Client: My target is a bacterial glycine cleavage system H protein. The site takes in a helical stretch and the neighboring strands and loops.

Target sequence: MKYTEEHEWLRVDGDLVVVGITAHAAEQLGDVVFVELPEPETQAAQGDEVCVIESVKAASDILAPLDGEIVEVNEKLLKSPGLVNEDPLGTWFFKMKIDDMSVLDDFMDEDAYNEMIG

Starting antibody Fv: VH: QVQLQQWGAGLLKPSETLSLTCAVYGGSFDFHWWSWIRQPPGKGLEWIGEIFNGRRIYYNPSLKSRVTMSVDTSKNQFSLKVSSVTAADTAVYFCARSEGVYSAMGVWGKGTTVTVSS VL: QSVLTQPPSASGTPGQRVSISCSGSSSIMIKQFVWWYQQLPGTAPKLLIFADDQRPSGVPDRFSGSKSGTSASLAISGLRSEDEADYYCAAYDAKLRSDVFGTGTKVTVL

Here is the predicted structure of the unmutated complex.
Amino acid sequence: MKYTEEHEWLRVDGDLVVVGITAHAAEQLGDVVFVELPEPETQAAQGDEVCVIESVKAASDILAPLDGEIVEVNEKLLKSPGLVNEDPLGTWFFKMKIDDMSVLDDFMDEDAYNEMIG
Amino acid sequence: QVQLQQWGAGLLKPSETLSLTCAVYGGSFDFHWWSWIRQPPGKGLEWIGEIFNGRRIYYNPSLKSRVTMSVDTSKNQFSLKVSSVTAADTAVYFCARSEGVYSAMGVWGKGTTVTVSS
Amino acid sequence: QSVLTQPPSASGTPGQRVSISCSGSSSIMIKQFVWWYQQLPGTAPKLLIFADDQRPSGVPDRFSGSKSGTSASLAISGLRSEDEADYYCAAYDAKLRSDVFGTGTKVTVL
């Protein structure tokens, strides 16, 4: 599993990259009450705002971690956004198809991520 | 413990506008999804719509053209209007609060009987 | 519109086990959670099961939920006369952005 500086986790599933937010990010947000997901088949550039997440404390965006196509979204989050708090590592937001899986080598592993958040 | 108290006109003529209000007691109004559900005599439950923070609103598509929901945060109240009523709108109308991680409707009003005369 | 189909009725004697099915499209039954509501005569519905198989605090463990494929089930073990009620499954239809209730099942205790 790989991690971004924006507190996303990235997991490989076949030829797709599965994207969610870390337990650290979910804790910092507090209780999540609303999630907006992108449309499937949306082309995204790294850094594009692709999801909206609102908690009792704040609203935030989830950014595309990579260039690619968003092919699937986790529809359970539309009704049950609190899953983000309950099981952050098991709760994915979207899946991406990307051209070059080797770009994942540029992201942090778990030890590097844990060192970054302290 | 949160309680929902609901009221509105119980007898209407065809083409009139149904107007119902639900007041929230014993808990916070902010950061909850508020719903309306109806049940025609001898029939099942039909979800009408839900509203969050006065800005996010979703309606049952079969009713969307005739339905308006709103909130009055100063009074901790939310309301339903159904325009151009017919006998098919005769039902018991319930308000409800969604709660918890899974957004289940865990708190319900006692219901308001609405009859549309022929 | 999506339909969650339940049997119209079910019955049992006190102490027996009664099961109620709820079936729908794969786009709902696989991709979404199922809730169950109990409605006693003349009252508002009450949340009985959430997230397929979880019980809210205060719901007896003789009520259980399960889901397999495109079918969900509510089971009532140790049936009691106070269980005589209407039971509804419910789920979210993400395409319609709408909750959907099942057709309802009347449970009779003989």

Consultant: Every structure and binding effect we discuss is a computational prediction, not a measurement. HC and LC mark the antibody's heavy and light chains, each numbered sequentially; residues without a prefix belong to the target. Each mutant is built on and compared with the reference, the best design so far.

Client: What does HC R56H + G100R do?

Consultant: It is predicted to bind better and becomes the reference. HC G100 has no stable contact, whereas the arginine forms a salt bridge with D31, lies against V33, and hydrogen-bonds to N85 and the V32 backbone. HC H56 stays against F34, trading a salt bridge with E54 for a hydrogen bond. HC E50 also pairs with K79. The new polar network is a plausible cause, though neither mutation is isolated.

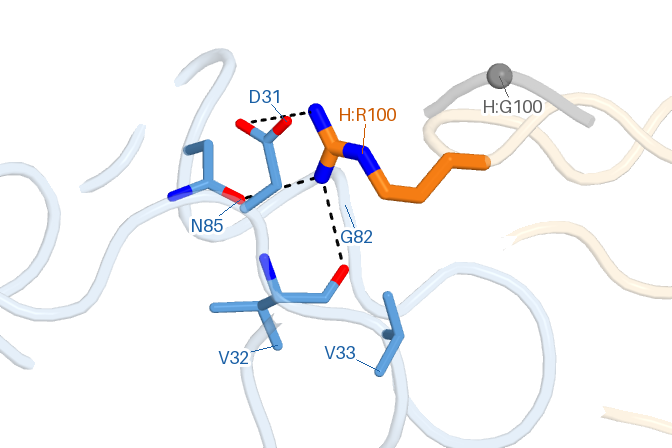
HC G100R near D31, V32, V33, G82 and N85, with the old side chain gray, the new one orange and target residues blue. The close-ups each come from a single predicted structure, whose polar contacts are dashed; some don't hold up in repeat predictions, and the text doesn't count them.

Client: And HC F31G?

Consultant: The calculation favors it, so it carries forward. The phenylalanine rests on V56, while glycine only grazes V33 and V56, and HC R100 loses its bond to V32. These losses don't explain the gain; perhaps the bulky ring fits awkwardly here.

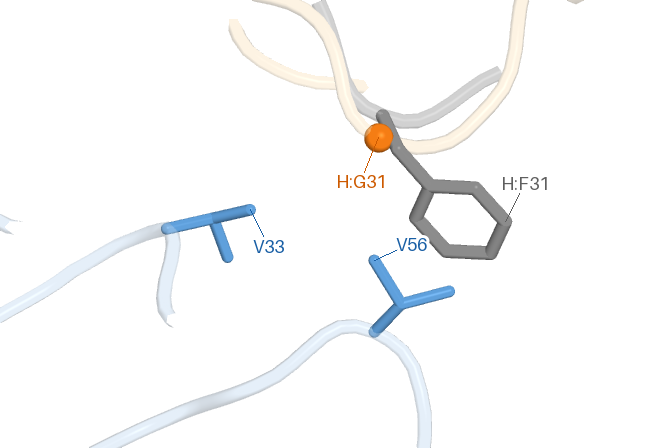
HC F31G beside V33 and V56.

Client: How does HC H56R + V101G fare?

Consultant: It underperforms badly in silico. HC V101, in CDR-H3, nestles against G82, L83 and E86; glycine offers only a backbone hydrogen bond to G82. HC R56 keeps the F34 contact without bonding to E54. The salt bridge from HC R100 to D31 and the bond from HC W33 to V33 also go. Losing the valine's packing may unsettle its neighbors, but either mutation could contribute.

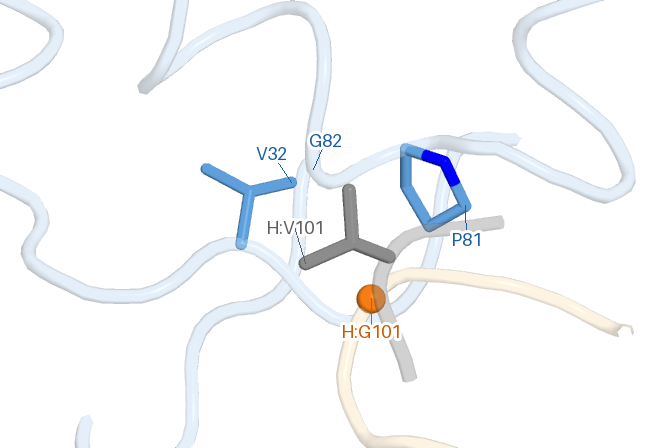
HC V101G near V32, P81 and G82, with the old binder laid onto the new pose.

Client: What about HC F52Y + S103G?

Consultant: This mutant outperforms the reference in silico and replaces it. Either ring at HC 52 sits on V33. HC S103 touches K79 and hydrogen-bonds to its backbone, while glycine merely brushes K79 and S80. Meanwhile HC R100 gains a backbone bond with G82, and LC R97 reaches L78. Glycine may let CDR-H3 settle differently, although the tyrosine could share the credit.

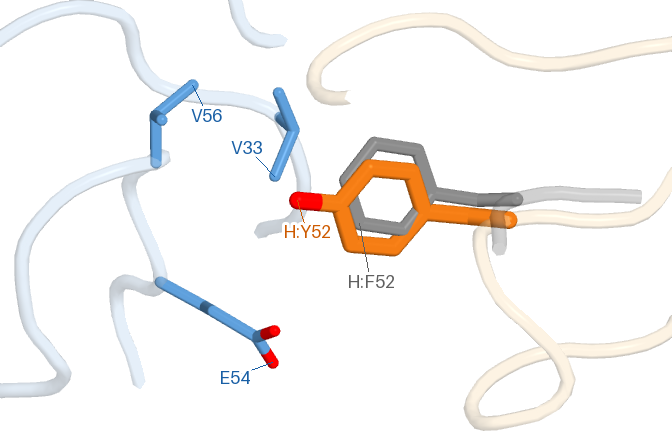
HC F52Y with V33, E54 and V56.

Client: Does LC I30L change anything?

Consultant: It is predicted to bind about as well, and the reference stays. In CDR-L1, the isoleucine hardly reaches K76, and leucine makes no lasting contact. LC K31 gains a salt bridge with E75, while some packing on L78, S80 and L83 is lost. The position appears peripheral.

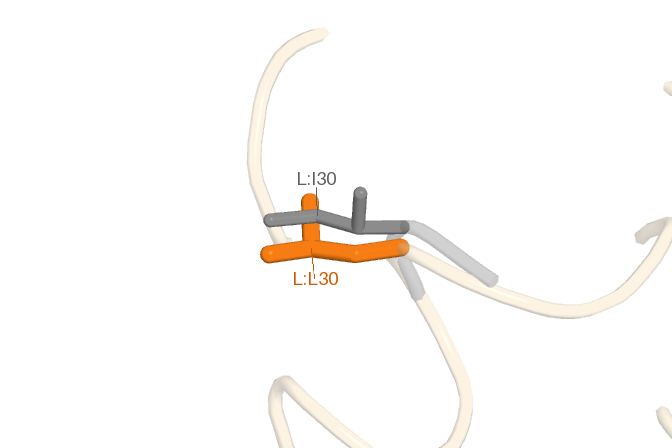
LC I30L, with no target residue close enough to draw.

Client: What happens with HC Y52F + V101G?

Consultant: The calculation strongly disfavors it. Phenylalanine preserves the packing on V33, but glycine again exchanges the valine's contacts with G82, L83 and E86 for a backbone bond to G82. HC R100 also lets go of N85. A backbone bond seems a poor substitute for a nonpolar side chain against this helix, though the missing tyrosine hydroxyl may matter too.

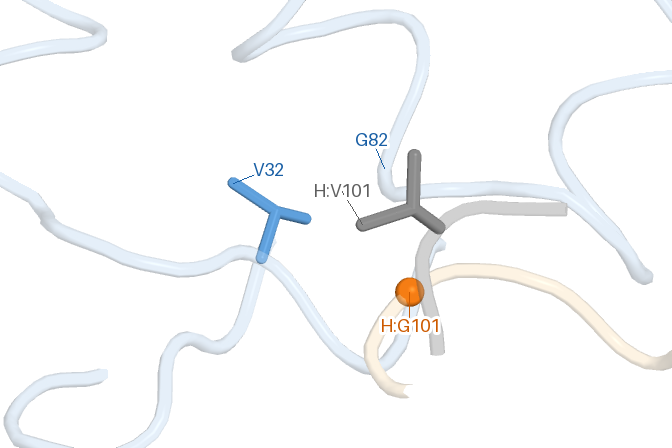
HC V101G near V32 and G82, with the old binder superimposed on the new pose.

Client: And LC Q32N + F33M?

Consultant: Predicted binding is far worse. LC Q32 hydrogen-bonds to the E75 backbone, whereas the shorter asparagine only skims E75 and K76. LC F33 covers K76, S80 and L83, while methionine scarcely meets S80. Reach and a broad, flat ring probably both help, but their shares can't be separated.

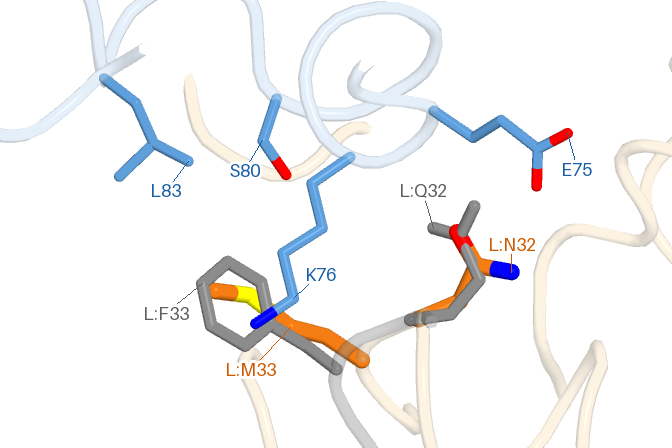
LC Q32N + F33M with E75, K76, S80 and L83.

Client: How about HC V101A + LC R97L?

Consultant: It underperforms in silico. Alanine retains the valine's contacts with G82 and E86 but falls short of L83. In CDR-L3, leucine loses the arginine's contact with L78. Each mutation thus withdraws packing from a target leucine, which a new salt bridge between LC K31 and E75 apparently cannot offset.

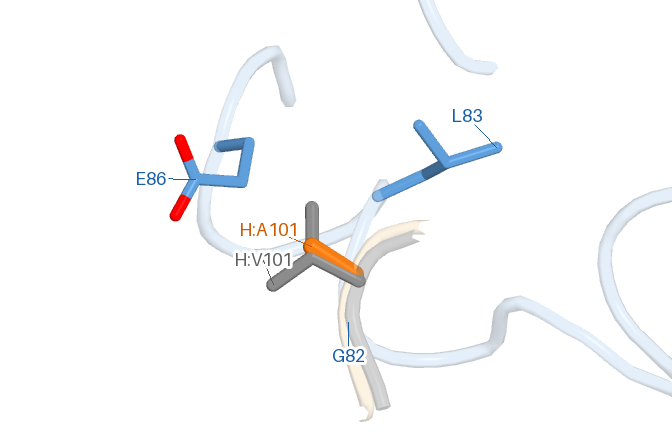
HC V101A beside G82, L83 and E86.

Client: What comes of HC Y52F + LC F33R?

Consultant: It is heavily disfavored by the calculation. No reliable pose emerges, so the new contacts are unknown. In the reference, HC Y52 lies on V33 and LC F33 on K76, S80 and L83. Placing a positive charge between a lysine and a leucine could be costly, but that is only a chemical inference.

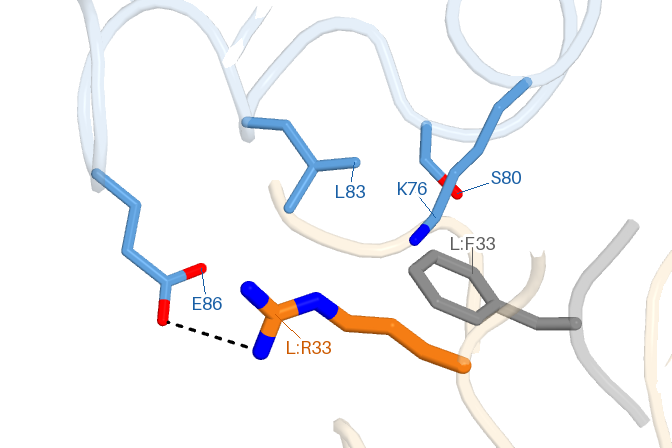
LC F33R with K76, S80, L83 and E86.

Client: And HC G31A?

Consultant: The calculation finds little difference, so the reference keeps glycine. Both residues make only glancing contact with V33 and V56. This part of CDR-H1 seems to have room for a methyl group without rewarding it.

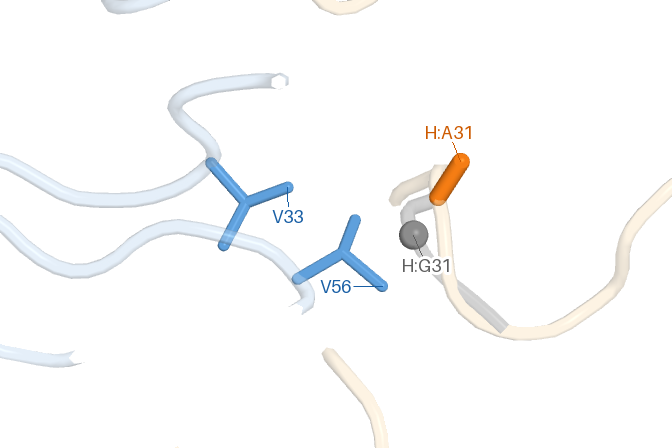
HC G31A near V33 and V56.

Client: Where does HC Y52L + V101G land?

Consultant: It is predicted to bind worse. Leucine keeps the tyrosine's contact with V33 and adds F34, but glycine gives up the valine's packing and just grazes S80 and G82. HC Y102 gains a hydrogen bond to E86, while HC R100 loses its bond to N85. Extra contact on the strand apparently fails to compensate for losses along the helix.

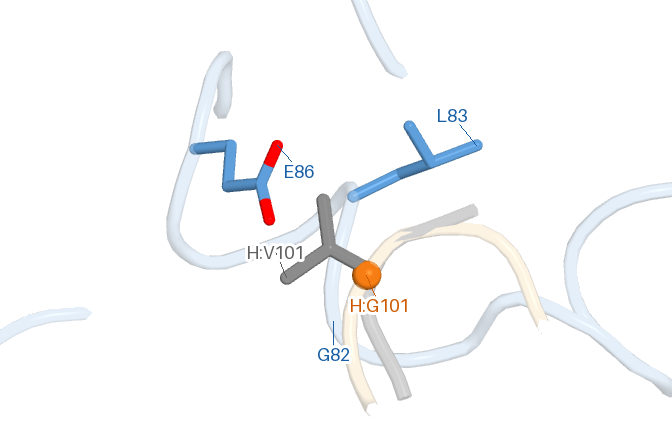
HC V101G with G82, L83 and E86.

Client: What about HC V101G + G103A?

Consultant: In silico it underperforms by a wide margin. Alanine turns a faint contact into packing and a backbone bond with K79, but HC G101 holds only G82, through its backbone. HC R100 loses its bonds to G82 and N85, and HC Y102 its bond to S80. Bulk added farther along the loop doesn't seem to replace the valine.

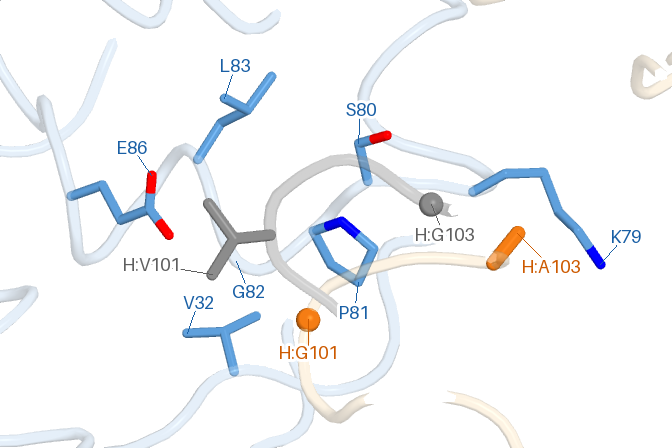
HC V101G + G103A with target residues including K79, S80, G82, L83 and E86.

Client: How does LC Q32W do?

Consultant: It is predicted to bind much worse. Tryptophan leans on E75 and K76 but lacks the glutamine's hydrogen bond to the E75 backbone. LC F33 slips off S80 and LC Y92 off L78, and the backbone bond to S80 shifts from HC Y102 to HC V101. Since this mutation stands alone, it suggests that a slender polar side chain suits the spot better than a large ring.

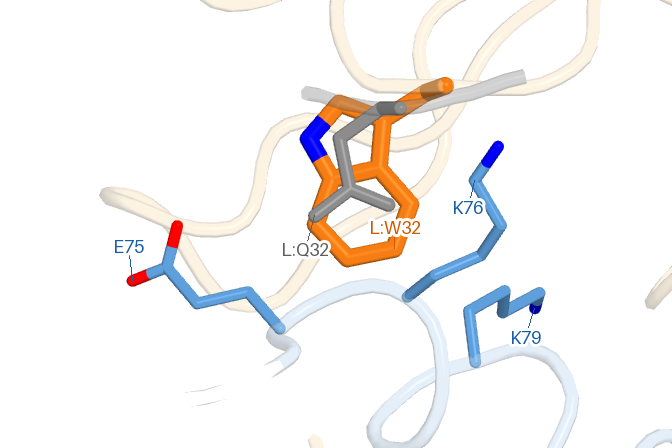
LC Q32W beside E75, K76 and K79.

Client: And HC Y52K + H56G?

Consultant: The calculation disfavors it sharply, and yields no trustworthy pose. The mutations remove the CDR-H2 rings that cover V33 and F34, along with the histidine's bond to E54. A charged lysine and a glycine presumably serve that nonpolar patch poorly.

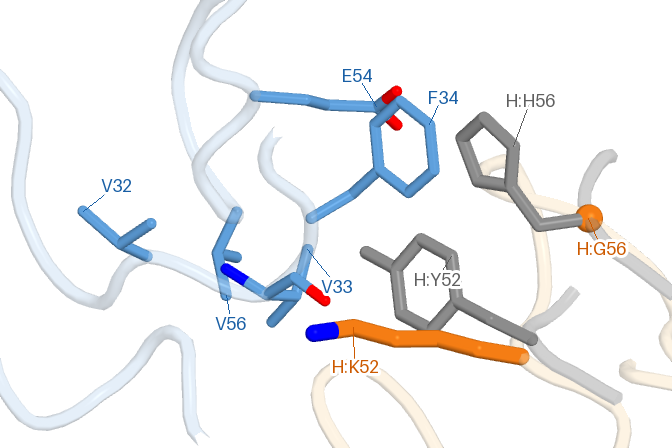
HC Y52K + H56G laid onto the reference pose, with V32, V33, F34, E54 and V56.

Client: What does HC H56R + V101G do on the current reference?

Consultant: It underperforms in silico here too, though by less than on the earlier reference. Arginine keeps the F34 contact and this time forms a salt bridge with E54. Glycine only brushes S80 through L83, and HC R100 loses its bonds to G82 and N85. Every mutant that shrinks HC V101 is disfavored, which implicates the valine, although it is never changed alone.

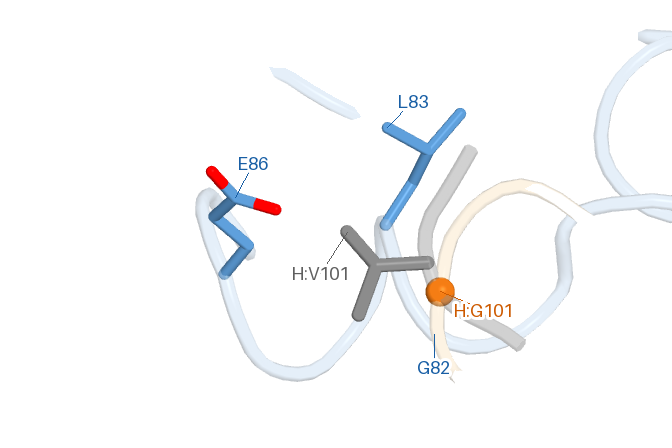
HC V101G near G82, L83 and E86.

Client: Which design is best overall?

Consultant: The one carrying HC F31G + F52Y + R56H + G100R + S103G, with LC unchanged. It is predicted to bind far better than the start, and its interface is modelled with confidence.

Its sequence: VH: QVQLQQWGAGLLKPSETLSLTCAVYGGSFDGHWWSWIRQPPGKGLEWIGEIYNGRHIYYNPSLKSRVTMSVDTSKNQFSLKVSSVTAADTAVYFCARSERVYGAMGVWGKGTTVTVSS VL: QSVLTQPPSASGTPGQRVSISCSGSSSIMIKQFVWWYQQLPGTAPKLLIFADDQRPSGVPDRFSGSKSGTSASLAISGLRSEDEADYYCAAYDAKLRSDVFGTGTKVTVL

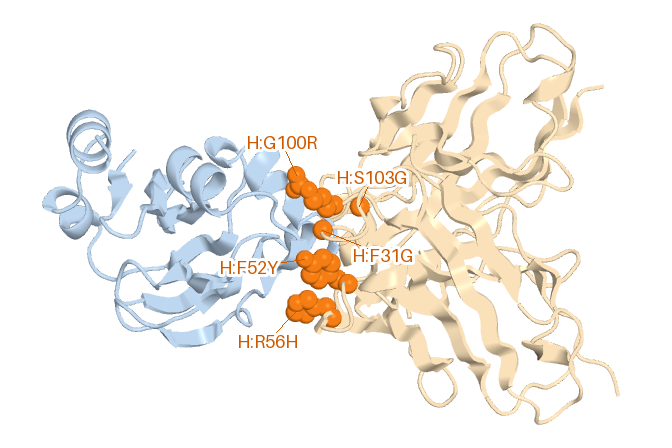
The whole final complex, with the target pale blue, the binder pale orange and side chains that differ from the start as orange spheres.

Client: So what does this target want from a binder?

Consultant: Along the helical stretch, the predictions favor nonpolar cover for L83 from HC V101, HC Y102 and LC F33, and a glutamine at LC 32 reaching the E75 backbone. K79 lies against the rings of LC W35 and LC Y92, its charge met by HC E50 and LC D99.

On the strand side, they favor rings at HC 52 and HC 56 over V33 and F34, with HC W33 bonding to the V33 backbone and HC R55 and HC H56 engaging E54. An arginine at HC 100 links the two regions through D31 and N85. A small residue suits HC 31, and glycine at HC 103 is favored alongside HC Y52.

They argue against phenylalanine at HC 31 and tryptophan at LC 32. From paired mutations, they also discourage shrinking HC V101, replacing the ring of LC F33, or stripping both rings from CDR-H2.